Engineer: This site mixes greasy helical surface with strands and scattered charges, so a binder has to cover hydrophobic side chains without stranding polar groups away from water. The target is a conserved domain protein from Cyanophyceae.

Its sequence is: MLYLARVHKKSLFGQGELQLLARQAEDGVWMPLRKPEGVTCKEVGPYNIGVLLLVELSEERQVRRAEEAAMKLVEMLHNLSRTHSLVDLSEIESWRQSLTRQSQELSRREAEVAARQEQLQQWENRLREKLSP

The starting minibinder, 76 residues long, is: NVFDFFMSKAGGTPEDQQNALLMALEFILYELARKLLRHIRKKVKEDGSEEAKKTERKLKSMVRLFFWLFNFLANS

The two are predicted to dock like this:
Amino acid sequence: MLYLARVHKKSLFGQGELQLLARQAEDGVWMPLRKPEGVTCKEVGPYNIGVLLLVELSEERQVRRAEEAAMKLVEMLHNLSRTHSLVDLSEIESWRQSLTRQSQELSRREAEVAARQEQLQQWENRLREKLSP
Amino acid sequence: NVFDFFMSKAGGTPEDQQNALLMALEFILYELARKLLRHIRKKVKEDGSEEAKKTERKLKSMVRLFFWLFNFLANS
């Protein structure tokens, strides 16, 4: 079952929590979930907090695969537009350029967030050593 | 532009700035999907093919989803 999710938390130990936001029905129609649900993902590795992911869940609600969603969603919209010749290509290209700039900015911010998370991990490790039973 | 608007509203923490970029992305997805929905509705009126109707349903669901996502982040 395909879901749209957001990286909600990353633990100090490489695990993460994804917040499920919507699922895709078999006919390709998207349906928001009434309440966002959390699922544990053992490998959120390269994805920063807040990033939208497309995820596939097993019946046991385990993440089988995940991939970055935003550019895939833009690609889907672009393909629907091309298939039906819906809009002036110059306008779509303007929006694509804006999304490309944002994707580049998110990549740059990824390094900033990762550096901050590394600092917080160091602080939490020190605290855990002092507070461990 | 849209990125500048949302970034000017953001707080100063890295988390606030990341959230603002995601809001700008979701707004762009919403606006693009809404524009496409408007055009496919015209095509369905002119040529009611099953492919155009399927595309209309998909786009309608995406417009609703992206609007909901944008409001969810704005209220979080």

Analyst: Everything said here about structures and binding comes from computed predictions, not measurements.

Engineer: Binder I28, in helix 2, rests on target L99, and L69, in helix 3, on the target's strand residues L4 and L21. Explain what I28E/L69Y does to binding.

Analyst: It severely impairs predicted binding, and no reliable pose emerges. The new charge or the larger ring may fit poorly, but neither swap can be singled out. The start remains the working design.

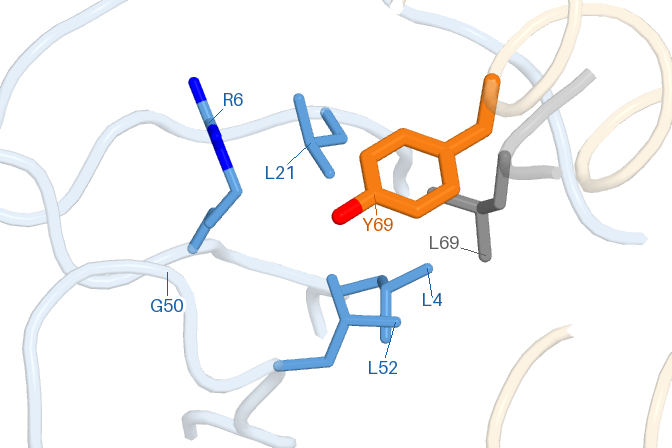
L69Y near target L4, R6, L21 and L52, with the old side chain gray, the new one orange and target residues blue. Each close-up shows one of several predicted models, with close polar atoms joined by dashes; some don't hold up in repeat predictions, and the text doesn't count them.

Engineer: Binder P14 has no steady partner, while I28 meets target L99. If P14E/I28F were the only difference, would binding remain the same?

Analyst: No, it is predicted to decrease. The binder sits differently, with F28 on target L77. E14 touches target V51 and hydrogen-bonds to N48, but lies near the target's E68, so repulsion may offset that bond.

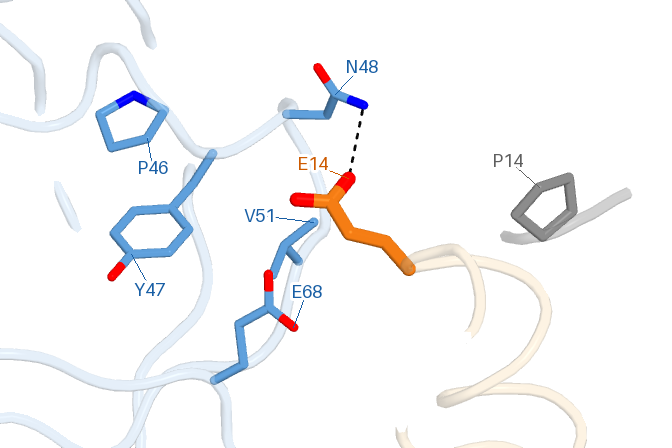
P14E near target N48, V51 and E68, with the old binder laid onto the new pose.

Engineer: Binder L73, late in helix 3, leans on target R6. Say what L73P does to the interaction.

Analyst: Nothing notable; the modelled interaction holds, and the swap is not kept. Proline only grazes target R6, which gains a salt bridge to binder E26. Proline disrupts helices, but probably costs little so near the chain's end.

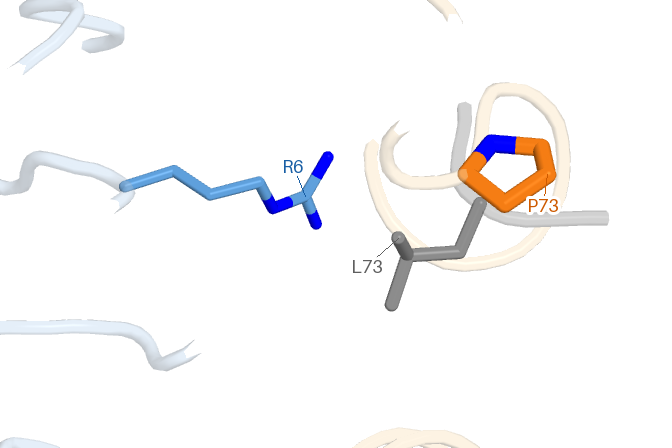
L73P beside target R6.

Engineer: Binder I40 lies against target H84 and L86, and I28 against target L99. Is it true that I28Q/I40L would leave binding unaffected?

Analyst: No, predicted binding would drop. The pose shifts: Q28 just brushes target W95, L40 keeps only target L86, and binder L29 and L69 each lose a leucine partner. Poorer hydrophobic packing is a plausible cause.

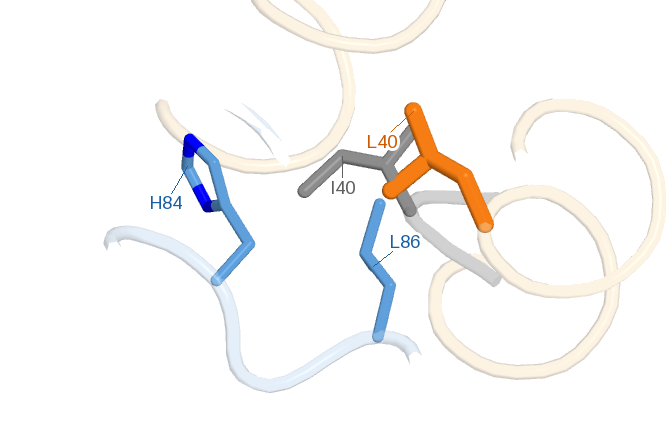
I40L beside target H84 and L86.

Engineer: Binder A33 faces target L77, and K43 touches target H84. Does A33F/K43T bring about stronger binding?

Analyst: No, computed binding weakens sharply, leaving no trustworthy pose. A phenyl ring may not fit where a methyl sits, though shortening the lysine could also matter.

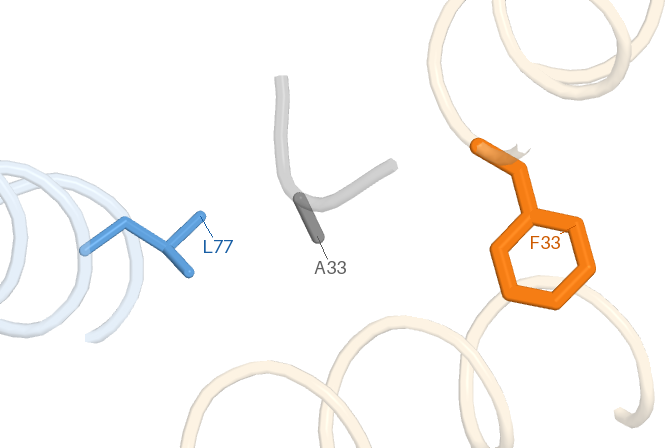
A33F beside target L77, with the variant laid onto the earlier pose.

Engineer: Binder D4, in helix 1, has no steady contact, and F66 meets the target's L73. Explain what D4F/F66L does to binding.

Analyst: It impairs predicted binding. Neither new residue holds on to the target. Leucine may lack the reach of the ring at 66, although losing the aspartate could contribute.

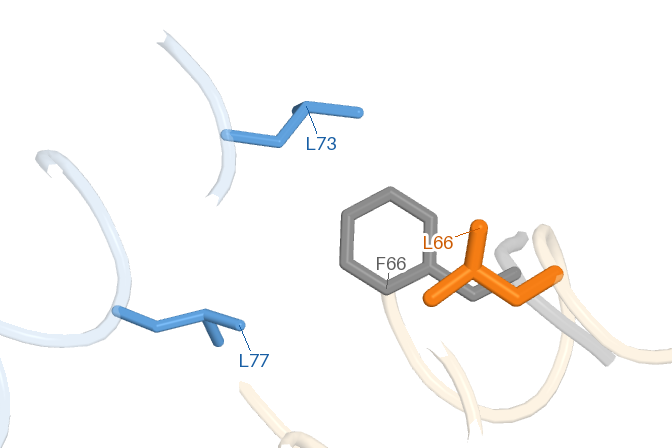
F66L near target L73 and L77.

Engineer: Binder E26 touches target L52, and L36 nestles among target L77, S81 and V87. If E26K/L36I were the only difference, would binding remain the same?

Analyst: No, it is expected to decrease greatly, and the binder cannot be placed with confidence. Lysine might repel the target's nearby R6, but this pair does not separate the charge reversal from the change in branching.

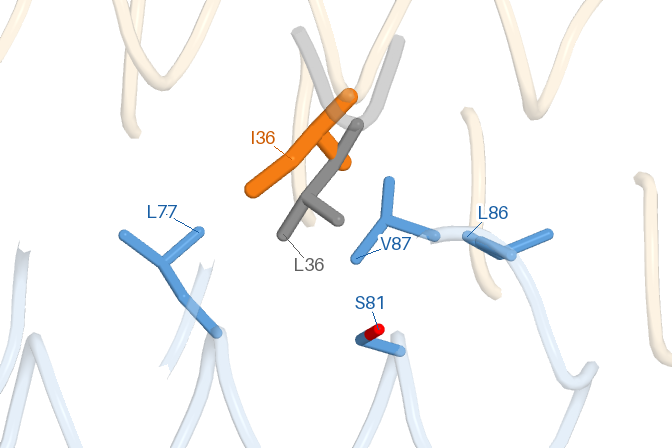
L36I among target L77, S81, L86 and V87, with the variant laid onto the earlier pose.

Engineer: Binder H39 covers the target's loop residues L86 and V87, and K58 lies on target G28. Say what H39K/K58Q does to the interaction.

Analyst: It tightens the predicted interaction, and this becomes the working design. K39 keeps both loop contacts. Q58 retains target G28, adds L80 and hydrogen-bonds to the backbone of D27. Elsewhere, binder D4 forms a salt bridge with target R109, and N19 a hydrogen bond with target R6. These polar links may explain the gain, which belongs to the pair.

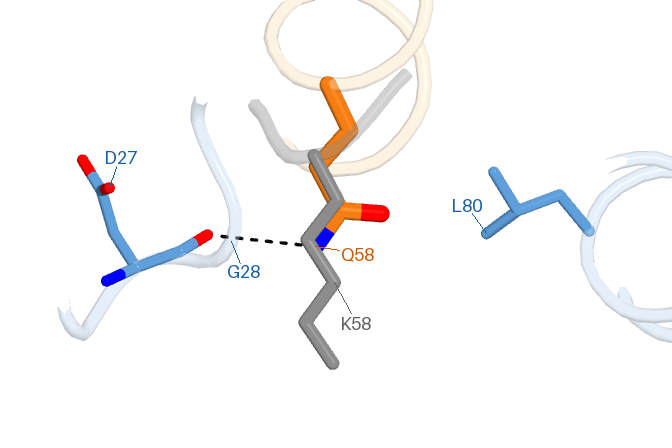
K58Q with target D27, G28 and L80.

Engineer: Binder L21 now touches target L106, R109 and E110, and L25 touches target A70 and L106. Is it true that L21M/L25Y would leave binding unaffected?

Analyst: Yes, essentially unaffected in the prediction, so neither is kept. M21 retains target L106, while Y25 lies on target L99 and S103, bonding to the latter's backbone. Gains and losses appear to cancel.

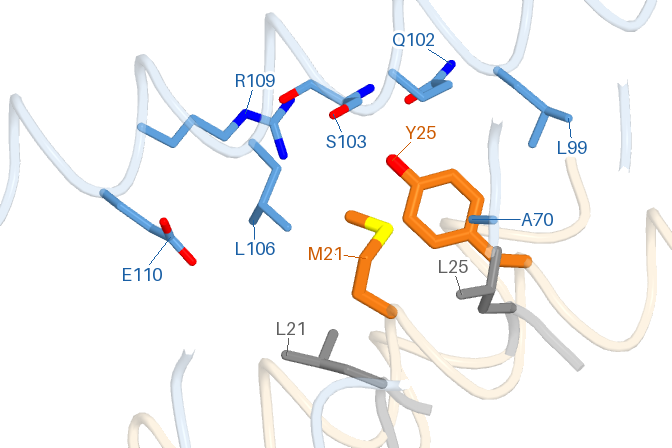
L21M/L25Y near target A70, L99, S103, L106 and R109.

Engineer: Binder K39 lies over target L86 and V87. T55 touches target L80 and hydrogen-bonds to H84. Does K39F/T55Y bring about stronger binding?

Analyst: No, predicted binding weakens greatly, with no dependable pose. Tyrosine may be too large for the threonine's niche, and the ring at 39 may add crowding.

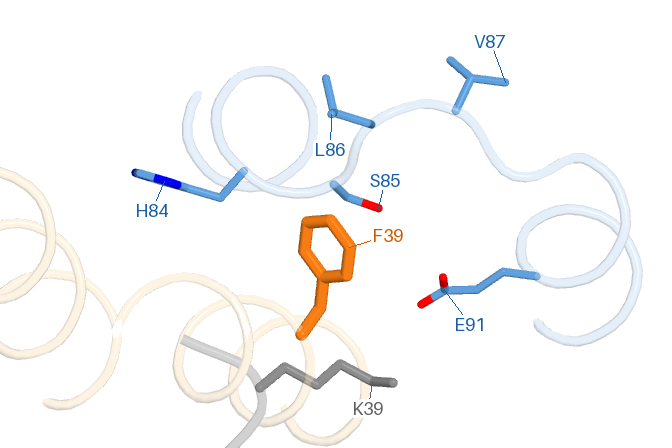
K39F near target H84, L86, V87 and E91.

Engineer: Binder L22 sits on target G50, and I40 on target H84 and L86. Explain what L22D/I40F does to binding.

Analyst: It heavily impairs modelled binding. D22 has no steady contact, while F40 keeps both partners. Aspartate is probably a poor substitute for leucine's nonpolar cover, though the ring could also disturb the target's loop, where L86 loses binder L36.

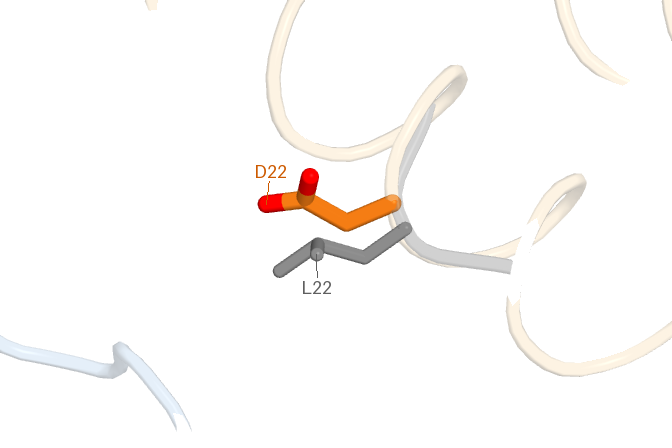
L22D, with the old binder laid onto the new pose and no target residue close enough to draw.

Engineer: Binder F3 spans target Q102, E105, L106 and R109, and M7 grazes that arginine. If F3D/M7Y were the only difference, would binding remain the same?

Analyst: Yes, it is predicted to stay about the same, and the working design stands. Neither new residue makes steady contact, and binder D4 loses its salt bridge. Helix 1 therefore seems to contribute less than its contacts suggest.

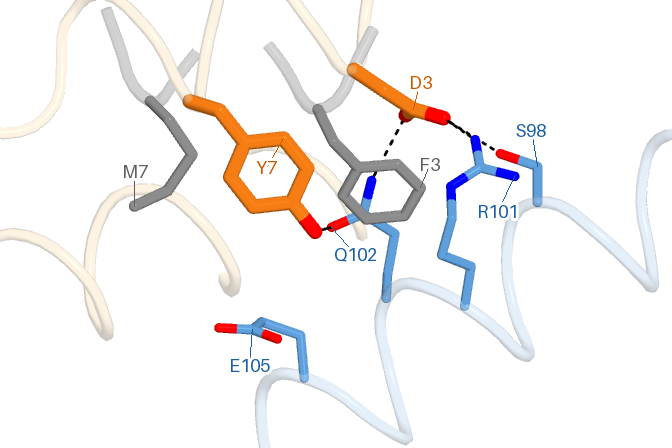
F3D/M7Y near target S98, R101, Q102 and E105, with the old binder laid onto the new pose.

Engineer: Binder L25 contacts target A70 and L106, and I40 contacts target H84 and L86. Say what L25Q/I40V does to the interaction.

Analyst: It tightens the computed interaction, and both swaps enter the working design. Q25 lies on target L99, V40 keeps only target L86, and binder L22 gains target V51. The polar links from binder D4 and N19 disappear, so the contacts do not readily explain the gain.

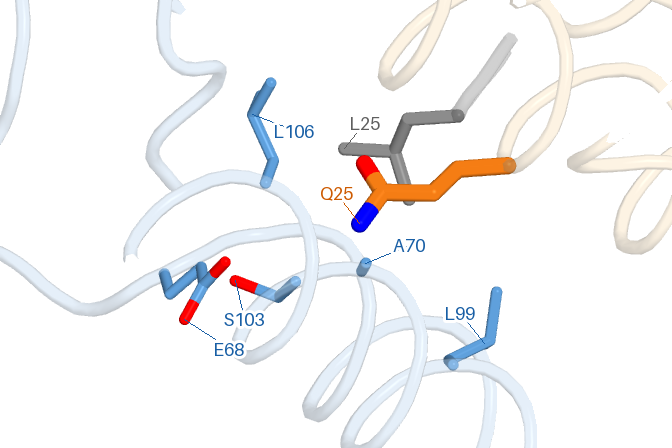
L25Q near target A70, L99, S103 and L106.

Engineer: Binder A52, in helix 3, only skims target H84. Is it true that A52S would leave binding unaffected?

Analyst: Yes, predicted binding is essentially unaffected, and alanine stays. Serine skims the same histidine, so this edge position seems to accept either small side chain.

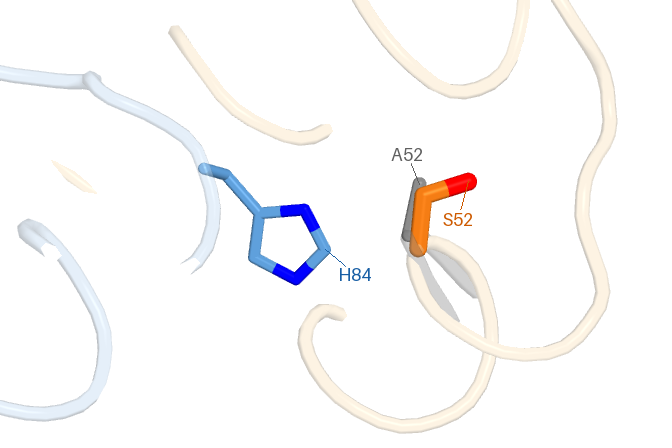
A52S beside target H84.

Engineer: Binder E26 rests against the target's strand residue L52. Does E26T bring about stronger binding than the working design's?

Analyst: Yes, stronger binding is predicted, and the swap is carried forward. T26 has no steady contact itself, but binder Q18 gains target G50 and V51, and N19 regains its bond to target R6, while helix 3 loses touch with target L4. Removing a charge beside a leucine may let helix 2 settle better.

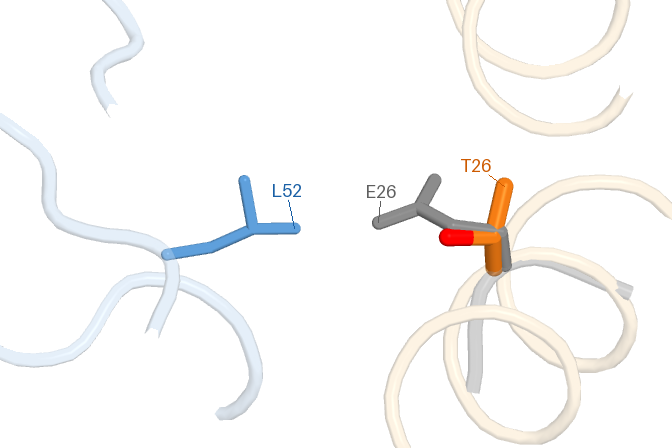
E26T beside target L52.

Engineer: Binder L36 reaches target L77, S81, L86 and V87. Explain what L36I alone does to binding.

Analyst: It leaves predicted binding about unchanged, so leucine stays. Isoleucine keeps target L77 and S81, which apparently suffices. That points to E26K as the likelier problem in E26K/L36I, although the surrounding sequence differs.

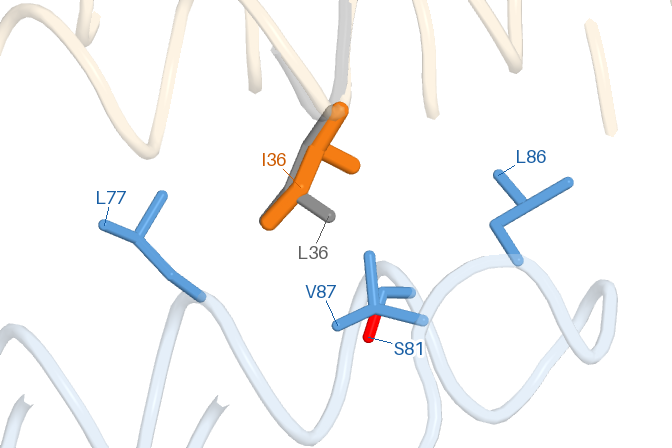
L36I among target L77, S81, L86 and V87.

Engineer: Binder I28 lies on target W95 and L99, and V40 now scarcely reaches target H84 and L86. If I28E/V40I were the only difference, would binding remain the same?

Analyst: No, it is predicted to increase, and both swaps are kept. E28 preserves both contacts and hydrogen-bonds to target S98 and Q102, while the restored I40 settles against target H84 and L86. Binder Q25 and K43 gain bonds to the target's backbone. Glutamate plausibly suits this spot because its carbon stem packs while its tip finds polar partners, but the credit is shared. The poor result for I28E/L69Y may thus reflect the tyrosine or the earlier background.

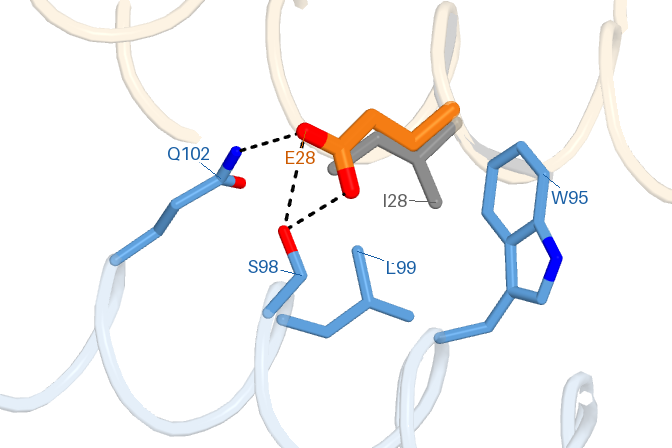
I28E with target W95, S98, L99 and Q102.

Engineer: Which design comes out best overall?

Analyst: That one, which differs from the start by L25Q/E26T/I28E/H39K/K58Q. It is predicted to bind far better, with a confidently modelled interface.

Its sequence is: NVFDFFMSKAGGTPEDQQNALLMAQTFELYELARKLLRKIRKKVKEDGSEEAKKTERQLKSMVRLFFWLFNFLANS

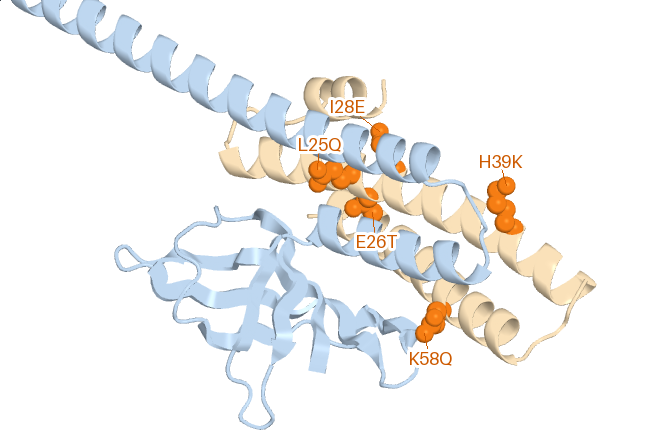
The whole final complex, with the target pale blue, the binder pale orange and side chains that differ from the start as orange spheres.

Engineer: What does this target want from a binder?

Analyst: The predictions favor a hydrophobic core from helices 2 and 3. Binder L29, L32, L36, L59, M62 and F66 cover the target helix from L73 to S81, and position 36 accepts leucine or isoleucine. Binder I40 meets target H84 and L86, while binder L22, L65, W68 and F72 cover the target's strands and their surroundings.

Around that core, they favor polar side chains that both pack and bond: Q25 and E28 along the target's stretch from W95 to S103, K35 at target E91, T55 at target H84, and S61 at the backbone of target W30. K39 and Q58 are favored as a pair, and small, neutral threonine is preferred to glutamate at 26. Many of these positions are never varied, so their roles rest on modelled contacts alone. Binder positions 3, 7, 52 and 73 appear tolerant.

The predictions argue against aromatic bulk at binder positions 28, 33, 39, 40, 55 and 69, aspartate at 22, lysine at 26, and a smaller residue at 66. Each of those warnings comes from paired swaps, so each is provisional.